The target is the Smg homolog protein from Pseudomonadota.

Target sequence: MFDILVYLFENYFEANVYPDEGTLTRELSAAGFDRDEINQAMAWVNGLEKLTQQSYLPSLADSRAQRFYSDAEETKIGTESRGFLLFLETSGILNPVQREWVIDRIMALNEHEVSLEQVKWTVLIVLSSQGQASDFMFIEDLLFGDAEPTMH

Starting minibinder sequence: NFRAGLTPGEREEMRQFLIEFILIKLAQARRSLEDLRRYGRGPDRAEKIAEKERYIRRLERYLARARAQ

A model of the two together, with the target as the first chain:
Amino acid sequence: MFDILVYLFENYFEANVYPDEGTLTRELSAAGFDRDEINQAMAWVNGLEKLTQQSYLPSLADSRAQRFYSDAEETKIGTESRGFLLFLETSGILNPVQREWVIDRIMALNEHEVSLEQVKWTVLIVLSSQGQASDFMFIEDLLFGDAEPTMH
Amino acid sequence: NFRAGLTPGEREEMRQFLIEFILIKLAQARRSLEDLRRYGRGPDRAEKIAEKERYIRRLERYLARARAQ
Repeated sequence: MFDILVYLFENYFEANVYPDEGTLTRELSAAGFDRDEINQAMAWVNGLEKLTQQSYLPSLADSRAQRFYSDAEETKIGTESRGFLLFLETSGILNPVQREWVIDRIMALNEHEVSLEQVKWTVLIVLSSQGQASDFMFIEDLLFGDAEPTMH
Repeated sequence: NFRAGLTPGEREEMRQFLIEFILIKLAQARRSLEDLRRYGRGPDRAEKIAEKERYIRRLERYLARARAQ
């Protein structure tokens, strides 16, 4: 499942342009990926699209210093990975909405536990799903965050 | 500004994360541009190609800035 998501992200993820699902399935099968894993990966991507079209996740009205993880989340997302997500949030790379999207998508992976690398890739995929204008705002914030705002 | 409180090591980690993000976006955009050039059809093909070319050039400039820091 996860290897397919990385493959799709590297080869096909454009905010505005995807081959149809039948074409993707055929190309992924020809590349040697398993049909059930292809179906799981496509469902995961569709879930991301639905998630990013929603206005809010339930926890966002009260953004405090630290997010509390459920037992299921702590089982799947190790201490190092939770520390990495906290670092991204405190450094301004993730806002609380995006953090909840990332956690939701990690919990939707079919792995029992996820590595730090898998968490990092999930962050990249989620941030990239927000379109080209959002990409530039994100890049500019990181490059020039300590300086005057870029006007355009 | 959250970044103002970061250690030098944390700033470097953020810079590397940003470089990786830009490189992935470039790879995606370059592949999409190639597909548009080879298989693109319809009245707005030329506009879509030009828009993608501008997007790529802007990403390349940001990549150069991220690497120079």

All structures and outcomes here are computed, with effects judged at the predicted interface rather than measured.

With I24M and R31S installed, the first design is predicted to be a poorer binder than the start, which remains the reference. In the binder's first helix, Ile24 rests against the target's Phe9 and Trp121, and Arg31 hydrogen bonds to the target's Asn11. Serine is probably too short for that bond, but the variant cannot be placed reliably and either substitution could be responsible.

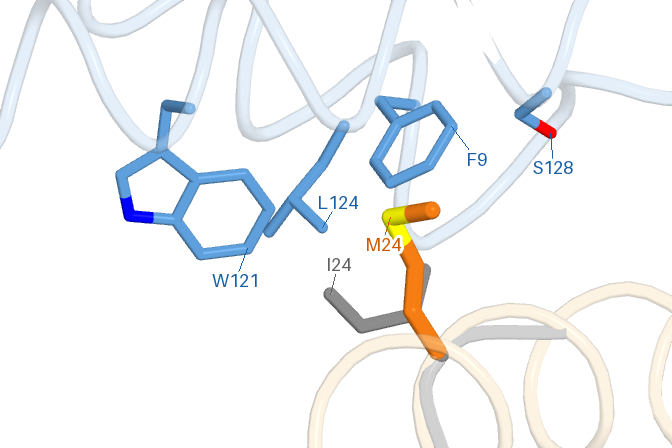
I24M beside the target's Phe9, Trp121, Leu124 and Ser128, with the old side chain gray, the new one orange and target residues blue. Dashes in these pictures mark polar contacts in a single prediction; a bond that most other predictions lack is treated as absent in the text.

Once E10S and E13L are made, binding is expected to decrease, so the reference stays. The binder's Glu10 lies against the target's Phe87, which its Glu13 only grazes. Serine offers that ring less surface, though leucine might have compensated. With the variant's position uncertain, the contacts do not settle the cause.

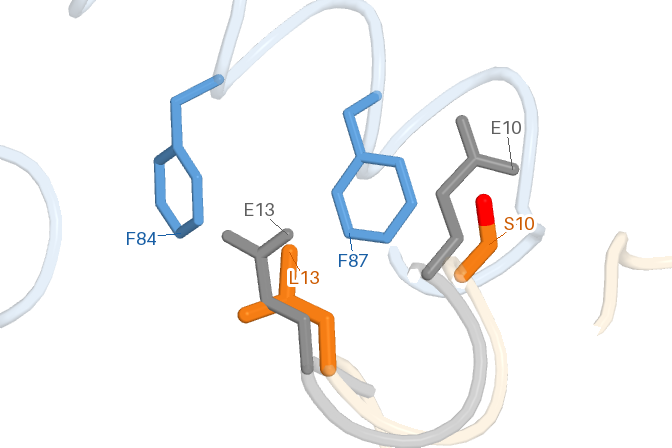
E10S and E13L near the target's Phe84 and Phe87.

For F2R, R3W and I24F together, the model expects binding to rise, and this becomes the reference. In the binder's N-terminal loop, Phe2 has no steady partner, while Arg2 reaches the target's Gly92. Trp3 trades arginine's bonds to the target's Ser91 backbone and Asp141 for contact with Leu142, Gly145 and Asp146. Phe24 keeps the target's Trp121 and shifts from Phe9 toward Leu124 and Ser128. The two new rings plausibly bury more surface, but no single substitution can take the credit.

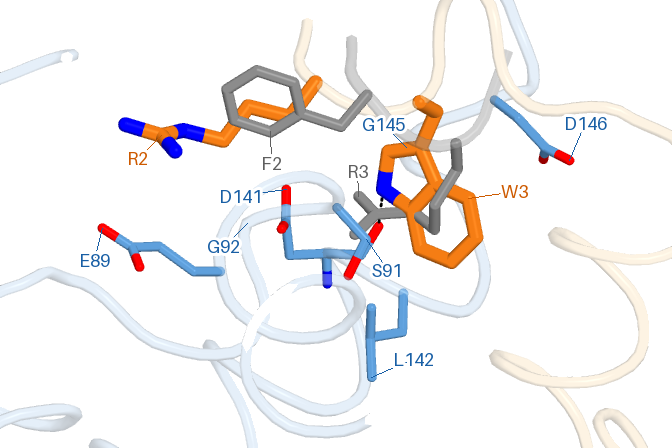
F2R and R3W with the target's Ser91, Gly92, Asp141, Leu142, Gly145 and Asp146.

According to the prediction, N1P with M14E makes the binder much worse at holding the target, and both are dropped. The binder's Asn1 only brushes the target's C-terminal loop, whereas its Met14 sits against the target's Ser91, Ile93 and Leu142. No dependable complex emerges. A carboxylate in that largely greasy spot is the likelier problem, although the proline is not tested separately.

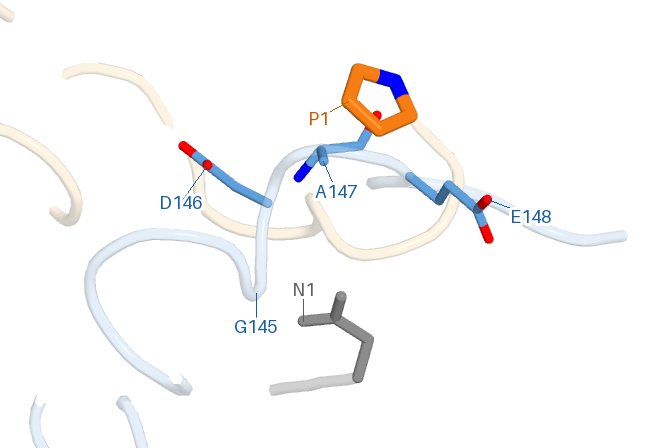
N1P near the target's Gly145, Asp146, Ala147 and Glu148.

E13M with A27R is predicted to benefit binding, and both carry forward. The binder's Met13 meets the target's Phe87 as glutamate did, but its uncharged side chain should suit an aromatic face better. Where the binder's Ala27 had no consistent contact, Arg27 forms a salt bridge with the target's Glu10. The binder's Phe24 also picks up the target's Ile125. Either substitution, or both, could supply the gain.

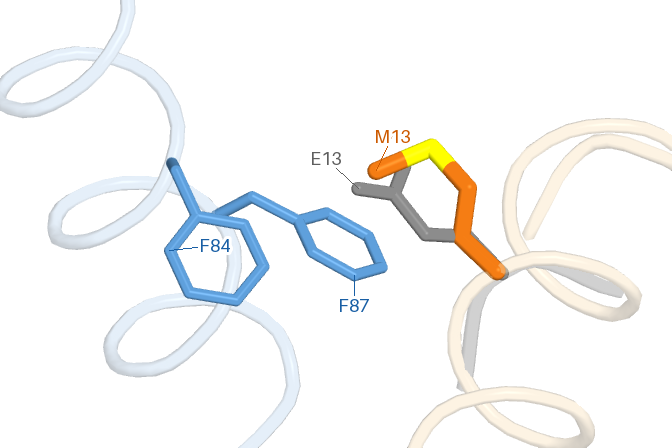
E13M beside the target's Phe84 and Phe87.

With M13E, F24E and R27E installed, the binder is expected to be far inferior, so the reference stands. Its binding mode is unresolved, but the old contacts suggest why. The binder's Met13 and Phe24 cover hydrophobic target residues (Phe87, and Phe9 and Ile125, respectively), and both become charged. Glu27 would also face the target's Glu10, turning attraction into repulsion.

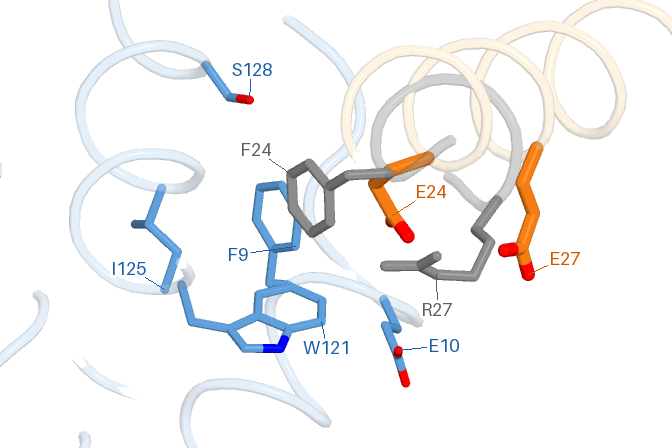
F24E and R27E with the target's Phe9, Glu10, Trp121, Ile125 and Ser128.

Once E10L, K25E and R31M are combined, predicted binding falls far below the reference, and the design is set aside. The binder's Lys25 lies along the target's Ser128 and pairs with Asp135, which a glutamate would presumably repel. Met31 cannot replace arginine's hydrogen bond to the target's Asn11. Leu10 looks reasonable beside the target's Phe87, but without a trustworthy structure its effect cannot be read.

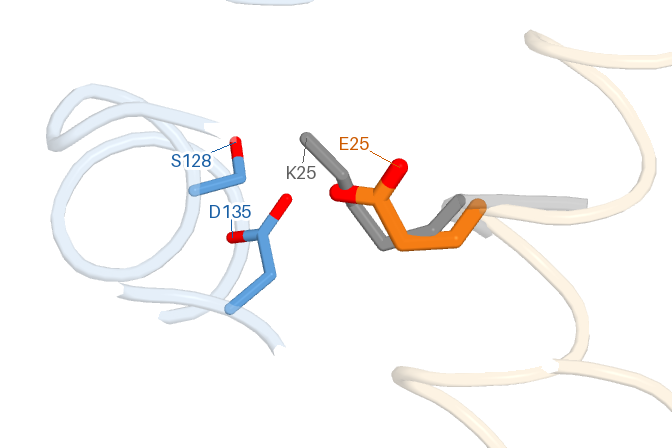
K25E next to the target's Ser128 and Asp135.

For F17Y and R31F, the model expects binding to drop sharply, leaving the reference unchanged. The binder's Phe17 occupies a hydrophobic pocket made of the target's Phe84, Ile93, Val123, Leu124 and Leu127, where an added hydroxyl may find neither room nor a partner. Phe31 also gives up the hydrogen bond to the target's Asn11. The variant does not dock convincingly, and the two effects cannot be separated.

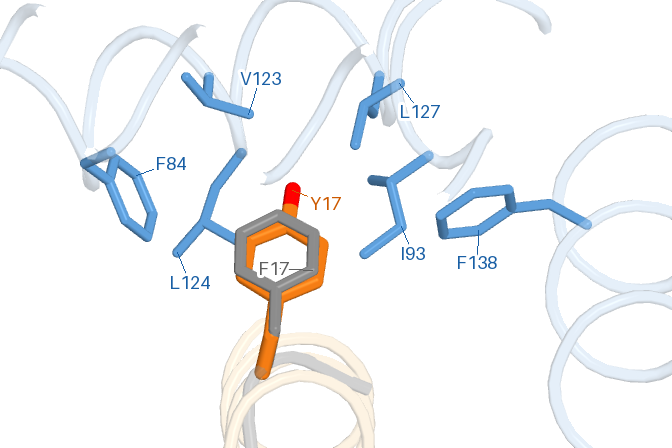
F17Y among the target's Phe84, Ile93, Val123, Leu124, Leu127 and Phe138.

According to the prediction, Y62M leaves the binder about as good at holding the target, and it is not adopted here. On the binder's second helix, Met62 keeps tyrosine's contacts with the target's Phe136, Ile139, Glu140 and Leu143 but loses the hydrogen bond to Glu140. The binder's N-terminal loop also loses some contact. Nonpolar coverage seems to matter more at position 62 than the hydroxyl does.

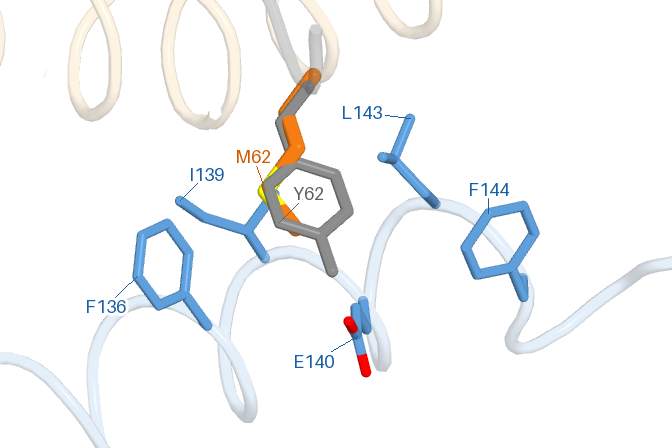
Y62M against the target's Phe136, Ile139, Glu140, Leu143 and Phe144.

R2Q with Y55F is predicted to make little difference, so the reference is retained. The binder's Arg2 bonds to the target's Ser91 and Gly92 backbone and pairs with Asp141, while Gln2 merely skims them. Phe55 stays against the target's Gln132 and Phe136 without tyrosine's hydrogen bond to Asp135. Unless the substitutions offset each other, these polar contacts appear dispensable.

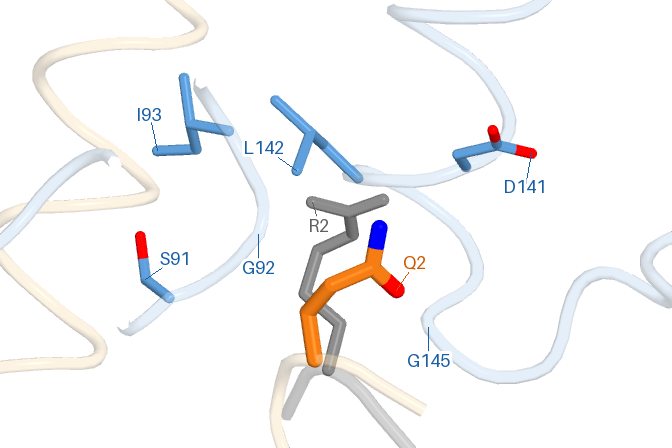
R2Q near the target's Ser91, Gly92, Asp141 and Leu142.

With R2L, K25R and Q28E installed, the binder is predicted to be much weaker, and none is kept. The model finds no convincing arrangement. Leu2 cannot make arginine's polar contacts, though the previous design tolerates their loss. Arg25 keeps the charge facing the target's Asp135 but is bulkier than lysine. The binder's Gln28 hydrogen bonds to the backbone of the target's Phe9 and Phe13, and glutamate, lacking an amide donor, may be unable to do the same.

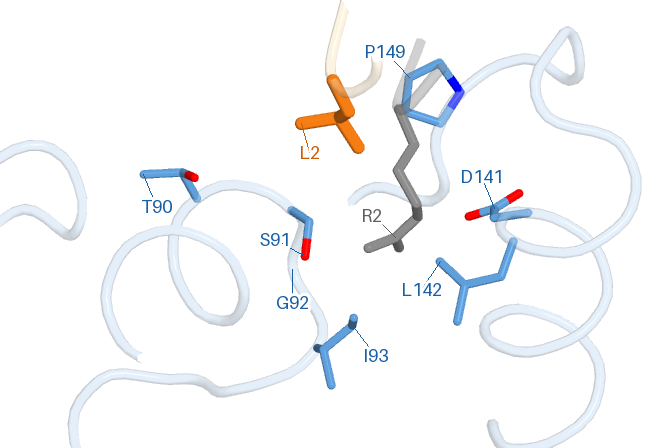
R2L near the target's Ser91, Gly92, Ile93, Asp141 and Leu142.

Once M14A is made on its own, binding is expected to increase, giving a new reference. The binder's Met14 contacts the target's Ser91, Ile93 and Leu142, whereas Ala14 only just reaches Phe87 and Ile93. Elsewhere, the binder's Trp3 switches its hydrogen bond from the target's Leu142 backbone to Ser91, Phe24 moves from the target's Ile125 to Trp121, and Lys25 gains a bond to the target's Ser128 backbone. A smaller, still nonpolar side chain may let the helix settle better, since its own contacts do not explain the gain.

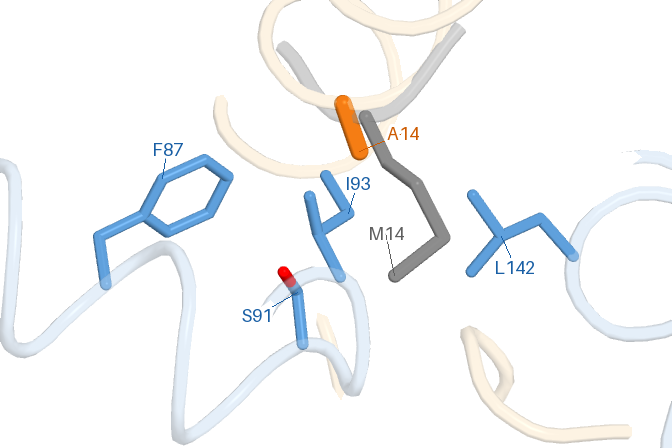
M14A with the target's Phe87, Ser91, Ile93 and Leu142.

For R2F and F24L, the model expects binding to fall, and the reference holds. Phe2 exchanges arginine's bonds to the target's Gly92 and Asp141 for packing against Ser91, Gly92, Ile93 and Leu142. Leu24 keeps the target's Trp121 and Leu124 but swaps Ser128 for Glu10, and the binder's Arg31 loses its hydrogen bond to the target's Asn11. Since position 2 tolerates glutamine, losing the ring at 24 is a reasonable suspect, though unproven.

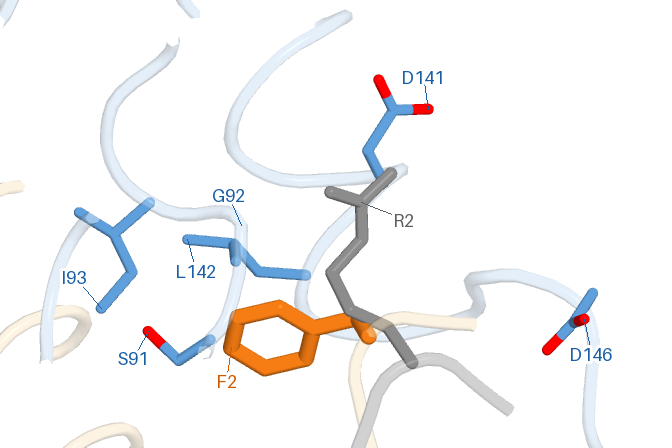
R2F beside the target's Ser91, Gly92, Ile93, Asp141 and Leu142.

According to the prediction, F21D with A66K makes the binder far worse at holding the target, so both are discarded. The binder's Phe21 sits among the target's Leu124, Leu127, Ser128, Phe138 and Ile139, while its Ala66 hardly meets the target's Leu143. The variant has no reliable placement, but aspartate would probably leave a cavity and bury a charge near the target's Asp135, making it the likelier cause.

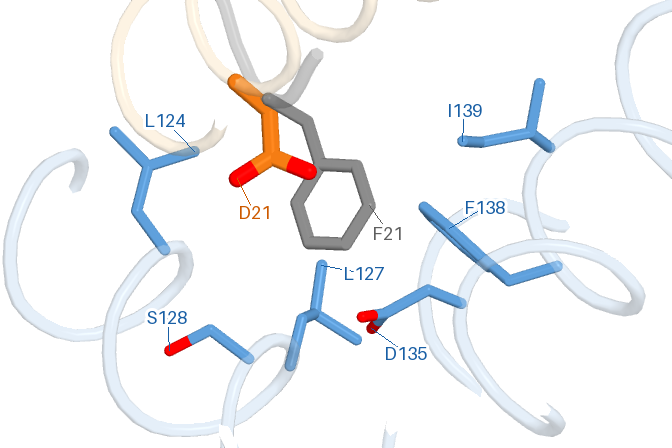
F21D among the target's Leu124, Leu127, Ser128, Asp135, Phe138 and Ile139.

F21Y with Y62M is predicted to help binding, and the pair becomes the reference. Tyr21 preserves phenylalanine's packing and adds hydrogen bonds to the target's Asp135 and Leu127 backbone. Met62 retains the target's Phe136 and Ile139 but gives up Glu140, Leu143 and Phe144. Because Y62M alone is roughly neutral in an earlier background, the gain probably comes from Tyr21, whose hydroxyl finds partners at the edge of a hydrophobic site.

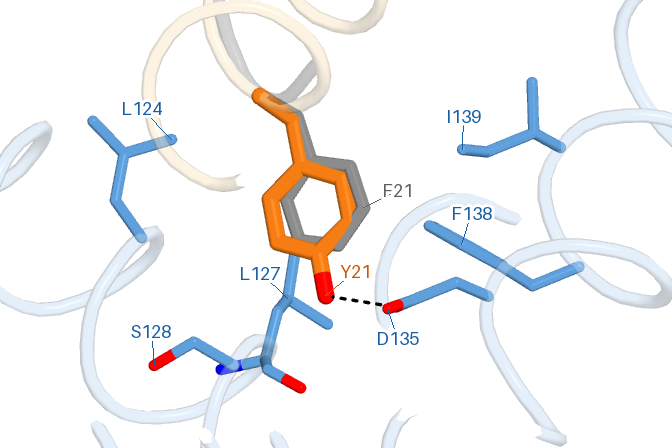
F21Y with the target's Leu124, Leu127, Ser128, Asp135, Phe138 and Ile139.

With L18K and F24E installed, the binder is expected to be markedly poorer, and the reference is unchanged. The binder's Leu18 nestles among the target's Ile93, Phe138, Leu142 and Leu143, and its Phe24 meets the target's Phe9, Trp121, Leu124 and Ser128. Each substitution puts a charge on a mostly nonpolar surface, which could explain why no credible complex is found.

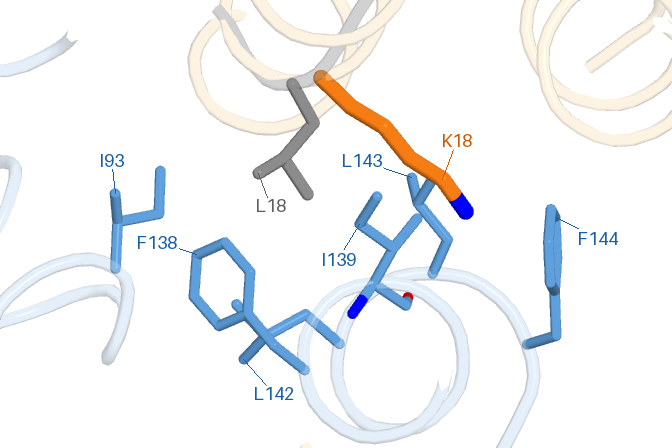
L18K among the target's Ile93, Phe138, Ile139, Leu142, Leu143 and Phe144.

Once A29K, K52L and R58I are introduced, predicted binding decreases steeply, and they are not kept. On the binder's second helix, Lys52 and Arg58 form salt bridges with the target's Glu14 and Glu140, respectively, and Arg58 also leans on the target's Phe136. The binder's Ala29 scarcely contacts the target's Glu14. The variant's position is uncertain, but losing both bridges is a plausible cause.

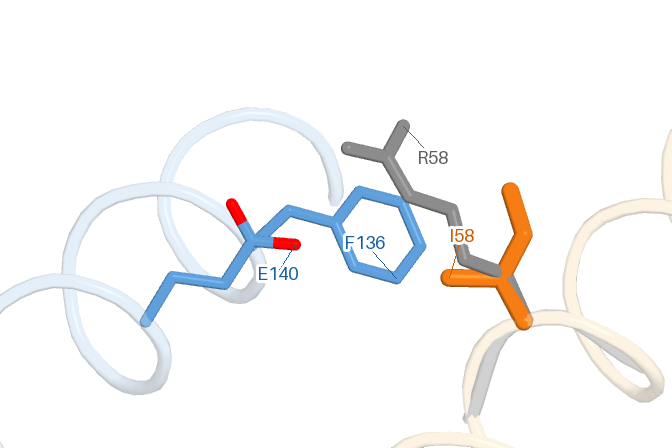
R58I beside the target's Phe136 and Glu140.

The best design overall carries F2R, R3W, E13M, M14A, F21Y, I24F, A27R and Y62M. It is predicted to bind far better than the start, with a confidently modelled interface.

Final sequence: NRWAGLTPGEREMARQFLIEYILFKLRQARRSLEDLRRYGRGPDRAEKIAEKERYIRRLERMLARARAQ

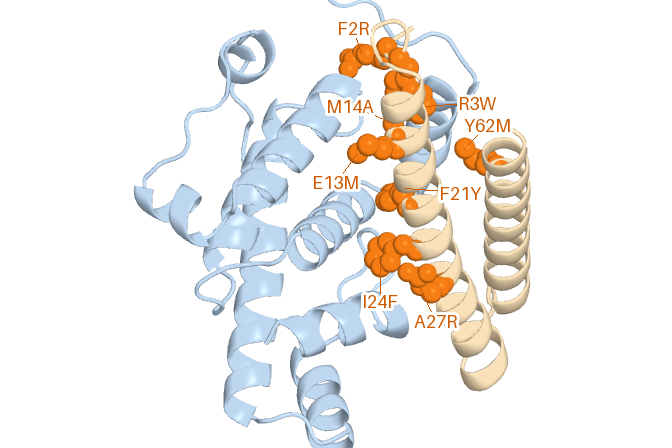
The whole final complex, with the target pale blue, the binder pale orange and side chains that differ from the start as orange spheres.

The predictions favor a hydrophobic core on the binder's first helix: Phe17 in the pocket around the target's Val123 and Leu127, Leu18 against the target's Phe138 and Leu142, and Phe24 by the target's Trp121. Binder position 21 suits tyrosine, which packs and also bonds to the target's Asp135. Position 14 does best small and nonpolar, with Met13 beside the target's Phe87 and Trp3 against the target's Ser91 and Leu142. On the second helix, either tyrosine or methionine at 62 covers the target's Phe136 and Ile139.

Around that core, the favored designs match the target's acids with positive charges, pairing binder Lys25, Arg27, Lys52 and Arg58 with target Asp135, Glu10, Glu14 and Glu140, respectively. They also keep the binder's Gln28 and Arg31 for hydrogen bonding. The predictions argue against charges at binder positions 14, 18, 21 and 24, acids at 25, 27 and 28, and possibly a hydroxyl at 17, although each warning comes from designs with several substitutions at once.